Interviewer: The target is a BrnT family toxin from Spirochaetales: MRLDGIDWDDEKNATNKRLHHVDFEDAQYIFWDGNRLEREDKSEGNTSGEERWQTLGMVGKTLFVVYAERGNAKRIITARIATKKERRSYNGYYQIEGEGWTKAT

The starting design is a 69-residue minibinder: MDPEEFLKLFLEAVKKMSPEEYKRYDRNFKHSVKLIEKILKKGNEEERKAAMKFAFLQYPNFAKEVKKR

Backbone model:
Amino acid sequence: MRLDGIDWDDEKNATNKRLHHVDFEDAQYIFWDGNRLEREDKSEGNTSGEERWQTLGMVGKTLFVVYAERGNAKRIITARIATKKERRSYNGYYQIEGEGWTKAT
Amino acid sequence: MDPEEFLKLFLEAVKKMSPEEYKRYDRNFKHSVKLIEKILKKGNEEERKAAMKFAFLQYPNFAKEVKKR
């Protein structure tokens, strides 16, 4: 079941489960973490003017999720368990230190 | 399971957490509990199902306890 305003490509979810062992059906709950951190994905590899975001949040474990905004919807592109460095950033987010993370709004 | 019964069991399980168990969960766990409670009390059927899944994701030991029943 997909939460309101959340979508993804089923083939990409299958690949993500094989590579990262994270199901997008679970990862979508990252948007229920009001303390999640977000950062624009400024990669110039993006085509079609697509706005992409990197997200650190808690769904049992700290996850790293990349999503694109399409109108009023969020489309999950990848999801994985956060690295040790990323988990430390998430746990110290109130300091807003040096890696471009901001609190979700 | 009935959302009202689920909420009762979930809140009882959280209440029984030892300080040691509680420390293994991050500071956002309390916010998750409040969100789960709100949705189970006031949400529609689909939202309540989502909240029950979220509870299992956030508190795996609770999922183990429910499976024993």
């Amino acid at each position: 079941m997909r939460l309101d305003g959340i979508d993804w490509d089923d083939e990409k979810n299958a690949t993500n489960k094989r590579l990262h062992h994270v199901d997008f059906e679970d990862a979508q709950y990252i948007f229920w973490d009001g303390n999640r951190l977000e950062r624009e994905d400024k990669s110039e590899g993006n085509t079609s003017g697509e706005e992409r975001w990197q997200t650190l949040g808690m769904v049992g474990k700290t996850l790293f999720v990349v999503y694109a905004e399409r109108g009023n919807a969020k489309r999950i592109i990848t999801a994985r368990i956060a690295t040790k460095k990323e988990r430390r950033s998430y746990n110290g987010y109130y300091q807003i230190e040096g890696e471009g993370w901001t609190k979700a709004t | 399971m009935d959302p009202e019964e689920f909420l009762k069991l979930f809140l009882e399980a959280v209440k029984k957490m030892s300080p040691e168990e509680y420390k293994r969960y991050d500071r956002n766990f309390k916010h998750s509990v409040k969100l789960i409670e709100k949705i189970l009390k006031k949400g529609n059927e689909e939202e309540r199902k989502a909240a029950m899944k979220f509870a299992f994701l956030q508190y795996p030991n609770f999922a183990k306890e429910v499976k024993k029943r």

How does it sit?

Designer: Mainly on its third and fourth helices. The binder's Leu35, Ile39, Ala50 and Phe54 gather around the target's Trp32, while Ala50, Lys53, Phe54 and Leu57 cover the target's Tyr29. Binder Lys53 also forms salt bridges with the target's Glu25 and Asp26. These structures, and every change in binding we discuss, are predictions rather than measurements.

Interviewer: The first mutant puts glutamine in place of the binder's His31, a third-helix residue that grazes the target's Asn35. What happens?

Designer: It is predicted to strengthen binding and becomes the current lead. Gln31 only grazes Asn35 too, so its own contacts don't explain the gain. Elsewhere, binder Gln58 adds a hydrogen bond to the backbone of the target's Met58.

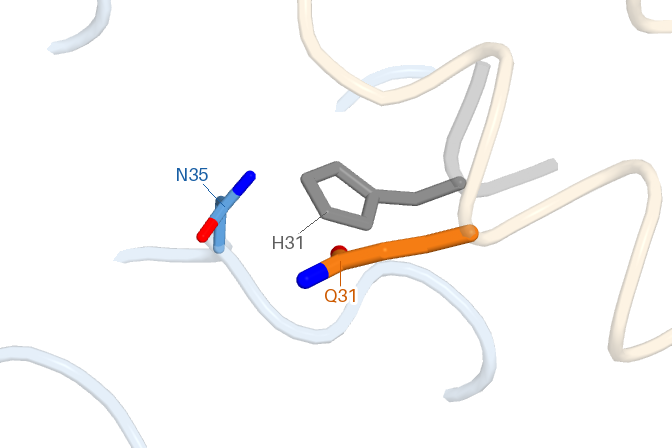
Glutamine in place of His31 near the target's Asn35, with the old side chain gray, the new one orange and target residues blue. Only one of the repeated predictions is pictured each time, with dashes for its possible hydrogen bonds; some don't hold up in repeat predictions, and the text doesn't count them.

Interviewer: Next come glycine in place of Asn28, tyrosine in place of Ser32 and lysine in place of Glu46. Asn28 hydrogen-bonds to the target's Asp33, Asn35 and Tyr90, Ser32 has no lasting contact, and Glu46 rests on the target's Met1.

Designer: Together they are predicted to boost binding, and all three carry forward. Gly28 gives up those bonds, but Tyr32 now bonds to the target's Asp33 and Tyr90 and lies against its Asp33 and Met58. Lys46 stays on Met1, bonds to the target's Arg2 backbone and forms a salt bridge with its Asp4. Binder Tyr25 takes over from binder Asp26 against Met58. Glycine may make room for the tyrosine, but this mutant can't apportion the credit.

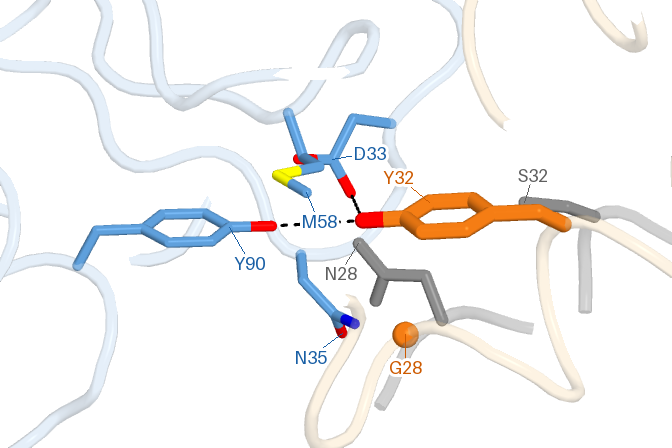
Glycine in place of Asn28 and tyrosine in place of Ser32, with the target's Asp33, Asn35, Met58 and Tyr90.

Interviewer: What about proline in place of Ala50, which sits in the fourth helix against the target's Tyr29 and Trp32?

Designer: That is predicted to weaken binding sharply. Pro50 keeps both contacts and reaches the target's Leu3, but binder Lys46 leaves Met1 and binder Gln31 shifts from the target's Gly34 to its Asn35. Proline lacks the backbone hydrogen a helix needs, so it probably distorts this one.

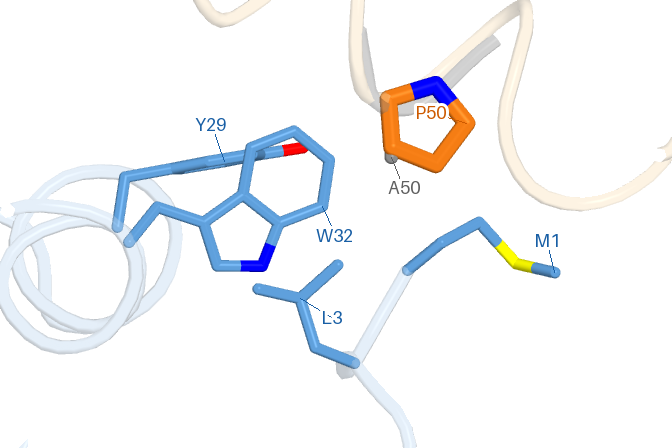
Proline in place of Ala50, with the target's Met1, Leu3, Tyr29 and Trp32.

Interviewer: And glutamate in place of the binder's Gln58? The glutamine lies against the target's Met58 and Val59 and bonds to the backbone at Met58 and Gly60.

Designer: Binding is predicted to diminish greatly. Glu58 retains the packing and the Gly60 bond but loses the Met58 bond, and binder Gln31 lets go of Gly34. Glutamine can both donate and accept hydrogen bonds, whereas charged glutamate only accepts, which likely suits this stretch of backbone poorly.

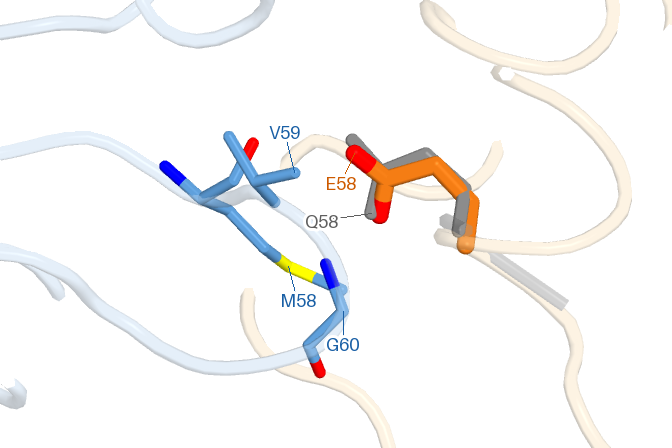
Glutamate in place of Gln58, with the target's Met58, Val59 and Gly60.

Interviewer: Then phenylalanine in place of Tyr59, a binder loop residue with no stable hold on the target.

Designer: This is predicted to strengthen binding, so it joins the current lead. Phe59 has no stable contact either. Its neighbor Gln58 gains a bond to the target's Val59 backbone, while binder Tyr32 slips off Met58. The benefit seems indirect, perhaps through how the end of the fourth helix settles.

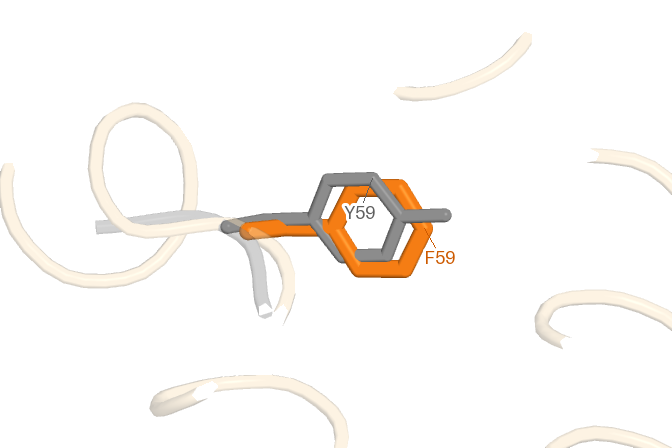
Phenylalanine in place of Tyr59, with no target residue close enough to draw.

Interviewer: Suppose serine goes back in place of the binder's Tyr32, which bonds to the target's Asp33 and Tyr90.

Designer: The mutant is predicted to weaken binding greatly. Ser32 makes no lasting contact, and binder Gln58 loses its Val59 bond. New contacts from the binder's Asp26 and Arg27 don't compensate. This isolates the tyrosine's value in the current lead, and serine is presumably too short to bridge the gap.

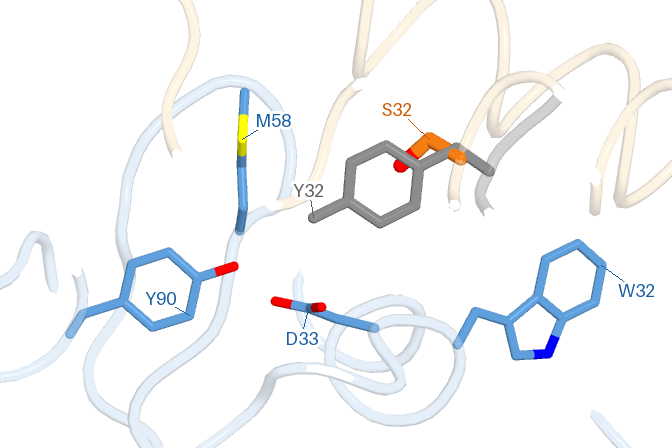
Serine in place of Tyr32, with the target's Trp32, Asp33, Met58 and Tyr90.

Interviewer: Now histidine in place of that same Tyr32, along with lysine in place of Arg48 and methionine in place of Phe56, two fourth-helix residues without persistent target contacts.

Designer: The set is predicted to diminish binding. His32 bonds to the target's Asp33 and touches its Met58 but misses Tyr90, and binder Tyr25 leaves Met58. Lys48 and Met56 stay out of contact. A shorter ring may do only part of tyrosine's job, though the other replacements could contribute.

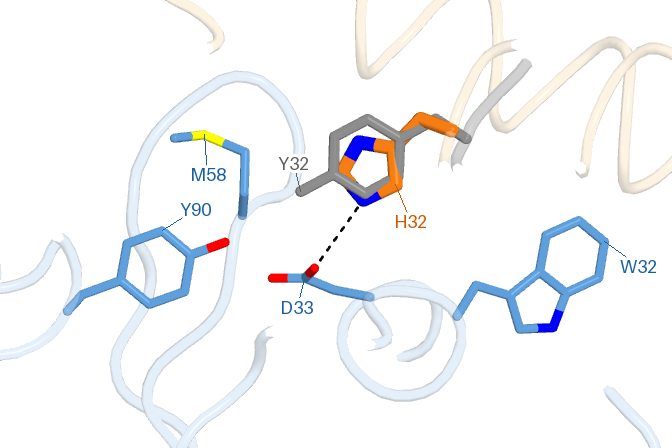
Histidine in place of Tyr32, with the target's Trp32, Asp33, Met58 and Tyr90.

Interviewer: How does proline in place of Ala50 fare now that the binder has Phe59? Here the alanine touches the target's Tyr29 and Trp32, and its backbone bonds to Tyr29.

Designer: Again it is predicted to weaken binding, though less severely. Pro50 reaches the target's Leu3 but lacks the Tyr29 bond. Binder Tyr32 regains Met58, and Lys46 once more leaves Met1. Helix distortion would fit both proline mutants.

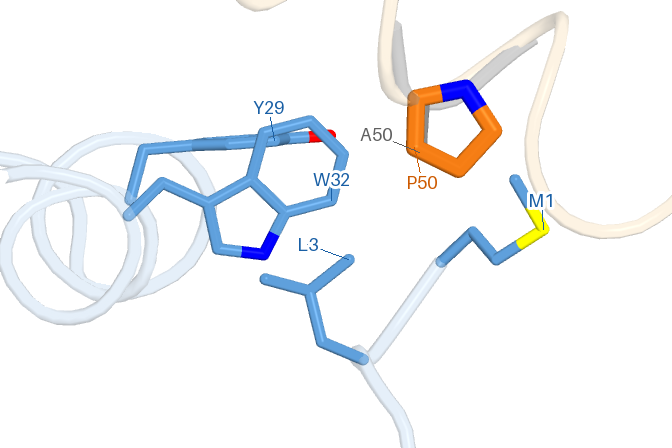
Proline in place of Ala50 in the Phe59 design, with the target's Met1, Leu3, Tyr29 and Trp32.

Interviewer: Take leucine in place of the binder's Phe29, in the third helix with no regular target contact.

Designer: Predicted binding is about the same, and the phenylalanine stays. Leu29 doesn't engage the target either, so the smaller hydrophobic residue seems tolerated.

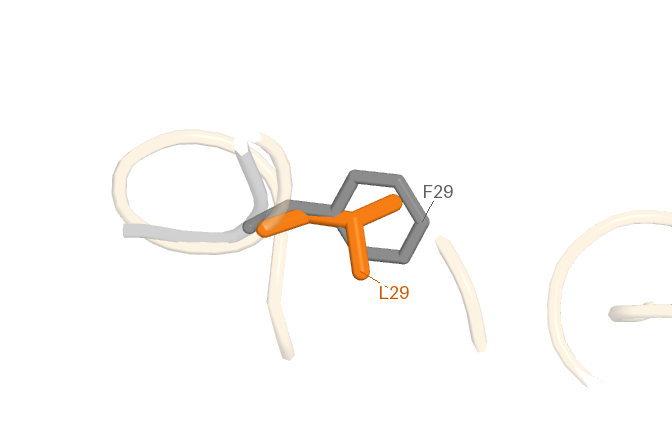
Leucine in place of Phe29, with no target residue within drawing range.

Interviewer: And glutamate in place of Asp2, in the binder's opening loop, also clear of the target?

Designer: That is predicted to leave binding essentially unchanged, and it isn't kept. Glu2 has the same charge and remains off the interface.

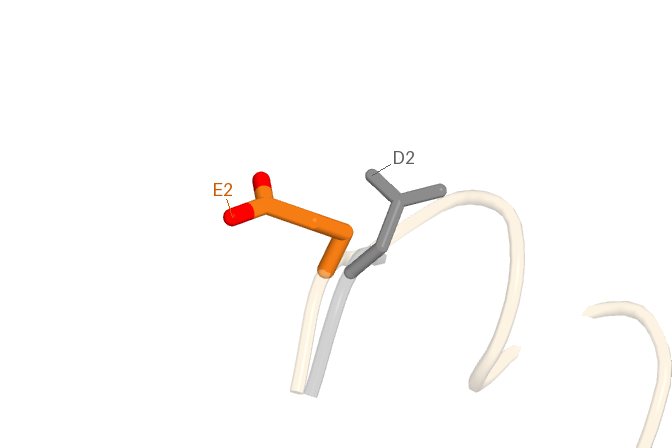
Glutamate in place of Asp2, with no target residue near enough to show.

Interviewer: Another mutant has leucine in place of Arg27, serine in place of Gly28 and serine in place of Gln58. Arg27 bonds to the target's Asn35 and Tyr90 backbone, Gly28 brushes Asn35, and Gln58 bonds along the target's backbone from Met58 to Gly60.

Designer: It is predicted to diminish binding sharply. Leu27 rests on the target's Asn91. Ser28 bonds to the target's Asp33 and Tyr90, while binder Tyr32 trades its Tyr90 bond for Met58 contacts. Ser58 hardly reaches Gly60. Losing glutamine's backbone bonds is a plausible cause, in line with the glutamate mutant, but it isn't isolated here.

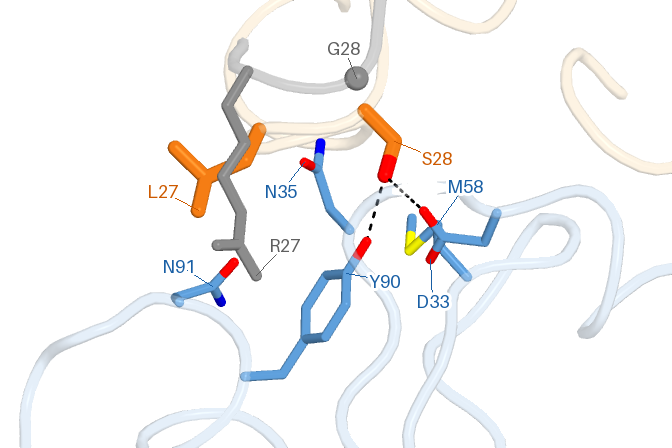
Leucine in place of Arg27 and serine in place of Gly28, with the target's Asp33, Asn35, Met58, Tyr90 and Asn91.

Interviewer: What of leucine in place of Lys38, a third-helix residue with no settled target contact?

Designer: Binding is predicted to hold about level, so the lysine remains. Leu38 finds no partner on the target, and the lost charge appears to matter little.

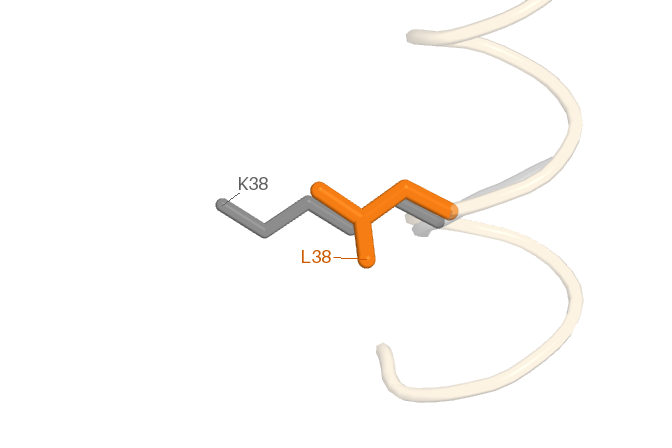
Leucine in place of Lys38, with no target residue close enough to appear.

Interviewer: Consider tyrosine in place of each of Gly28, Leu35 and Phe54. The glycine skims the target's Asn35, the leucine touches its Trp32, and the phenylalanine touches its Tyr29 and Trp32.

Designer: The combination is predicted to weaken binding heavily. Tyr35 and Tyr54 keep the old partners, and Tyr28 meets the target's Met58 and bonds to its Tyr90. However, binder Arg27 loses its bond to Tyr90, and binder Gln31 its bond to Gly34. Crowding, or hydroxyls pushed into a hydrophobic patch, could be responsible, but no one replacement can be blamed.

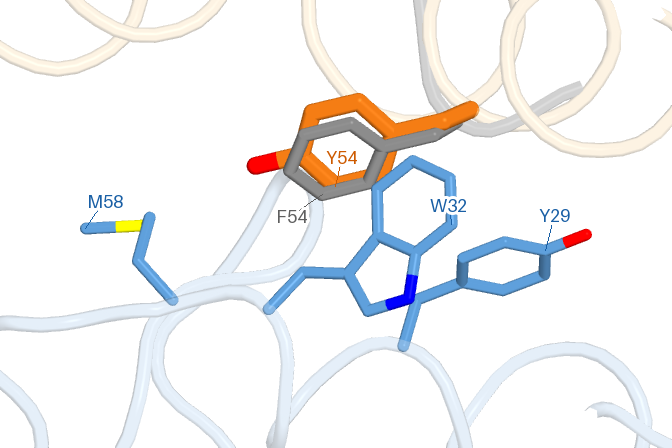
Tyrosine in place of Phe54, with the target's Tyr29, Trp32 and Met58.

Interviewer: How about histidine in place of Leu57, which nestles from the fourth helix against the target's Asp26, Tyr29 and Val59?

Designer: This is predicted to diminish binding greatly. The mutant has no reliable placement on the target, so I can't describe new contacts. A flat, polar ring probably fits badly where leucine meets tyrosine and valine.

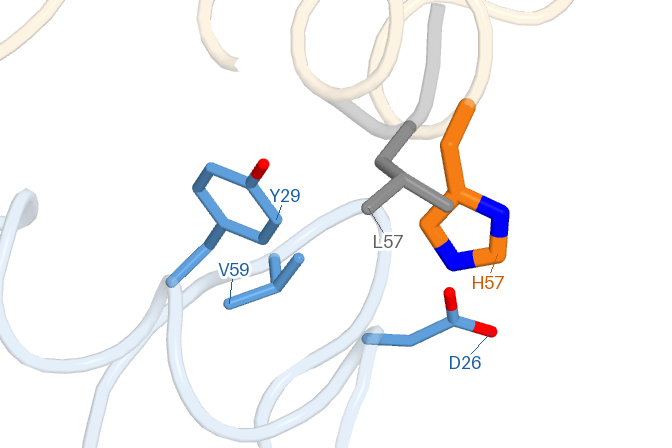
Histidine in place of Leu57, laid onto the earlier design's pose, with the target's Asp26, Tyr29 and Val59.

Interviewer: And glutamate in place of that leucine, facing the same target residues?

Designer: It too is predicted to weaken binding severely, with no trustworthy pose. Glutamate would bring a negative charge beside the target's Asp26, but since histidine also fares poorly, the likelier shared cause is lost hydrophobic packing.

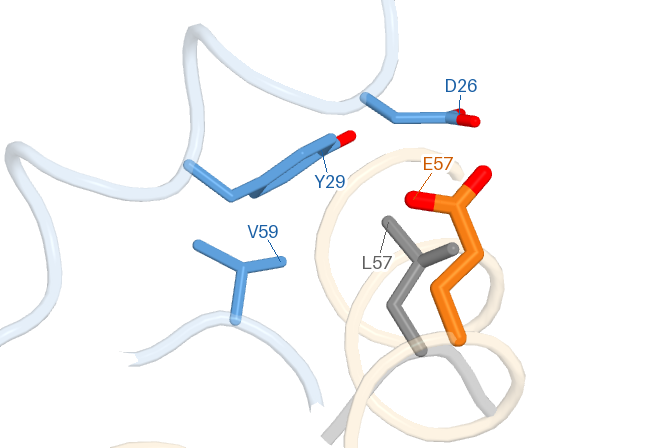
Glutamate in place of Leu57, overlaid on the earlier design's pose, with the target's Asp26, Tyr29 and Val59.

Interviewer: Next is serine in place of Arg27, the binder loop residue that bonds to the target's Asn35 and Tyr90 backbone.

Designer: Little change in binding is predicted, and the arginine stays. Ser27 still bonds to Asn35, though not to Tyr90, which suggests that the long, charged side chain is dispensable.

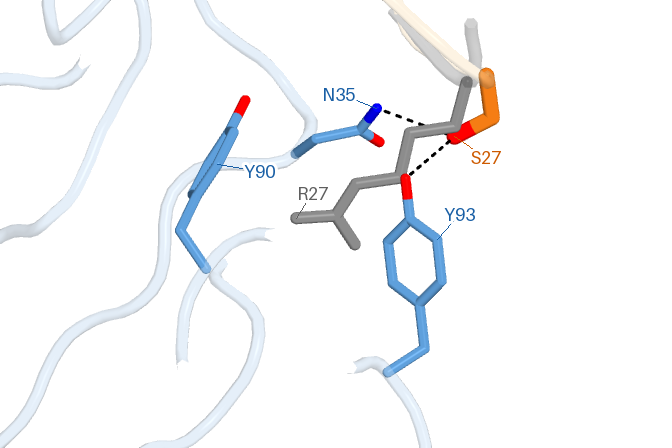
Serine in place of Arg27, with the target's Asn35, Tyr90 and Tyr93.

Interviewer: What about methionine in place of that Arg27, tryptophan in place of Gln31 and isoleucine in place of Phe54? Gln31 bonds to the target's backbone at Trp32 and Gly34, and Phe54 lies on its Tyr29 and Trp32.

Designer: Together they are predicted to diminish binding drastically, and no dependable pose emerges. Since position 27 tolerates serine, I suspect the bulky tryptophan or the loss of the Phe54 ring, but their effects can't be separated.

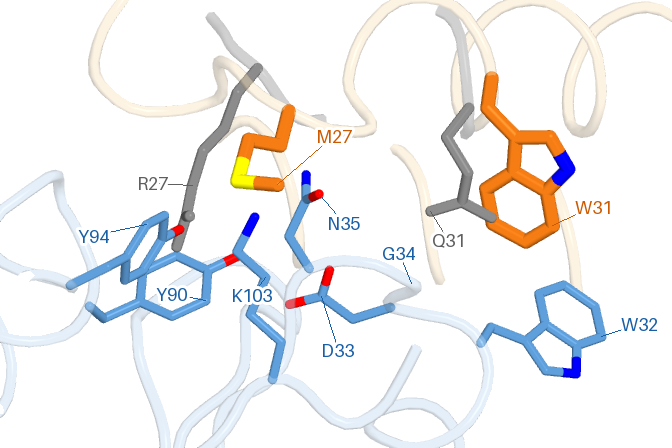
Methionine in place of Arg27 and tryptophan in place of Gln31, with the target's Trp32, Asp33, Gly34, Asn35, Tyr90, Tyr94 and Lys103.

Interviewer: And lysine in place of Arg24, which just reaches the target's Met58 from the second helix?

Designer: It is predicted to leave binding much as it is, and the current lead stands. Lys24 settles more closely against Met58, but a like-charged swap at the rim apparently adds little.

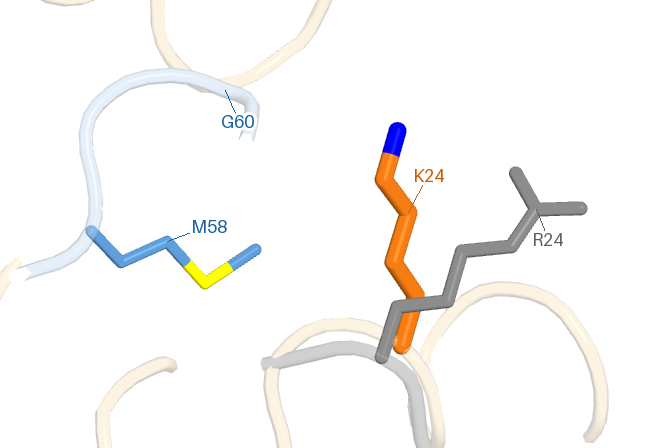
Lysine in place of Arg24, with the target's Met58 and Gly60.

Interviewer: Which design comes out best overall?

Designer: The one carrying Gly28, Gln31, Tyr32, Lys46 and Phe59. Its interface is modelled with confidence, and those replacements together are predicted to strengthen binding greatly over the start.

Its sequence is: MDPEEFLKLFLEAVKKMSPEEYKRYDRGFKQYVKLIEKILKKGNEKERKAAMKFAFLQFPNFAKEVKKR

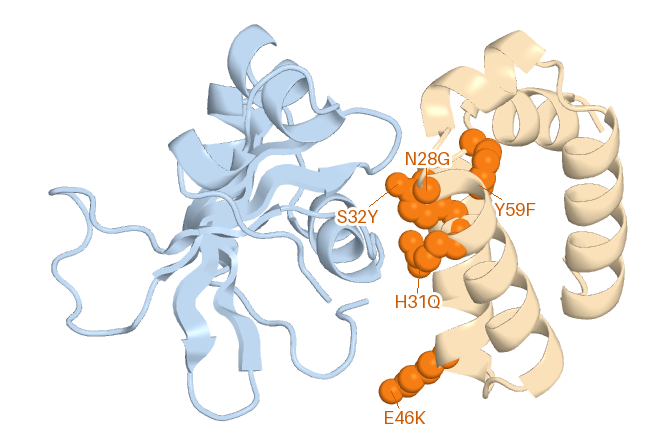
The whole final complex, with the target pale blue, the binder pale orange and side chains that differ from the start as orange spheres.

Interviewer: So what does this target want from a binder?

Designer: The predictions favor hydrophobic cover for the target's Tyr29, Trp32 and Val59, supplied by the binder's Leu35, Ile39, Ala50, Phe54 and Leu57, with Lys53 answering the target's acidic Glu25 and Asp26. Around that, they favor side chains with the reach and polarity to hydrogen-bond. Binder Tyr32 spans to the target's Asp33 and Tyr90, binder Gln31 meets the backbone at Trp32 and Gly34, and binder Gln58 follows the backbone from Met58 to Gly60. Phenylalanine is preferred to tyrosine at binder position 59, apparently indirectly, while Gly28 and Lys46 are supported only as part of a group.

On the binder, the predictions argue against proline at 50, polar or charged residues at 57, glutamate at 58 and a short side chain at 32. Positions 2, 24, 27, 29 and 38 each accept the single replacement tried there, with little predicted change in binding.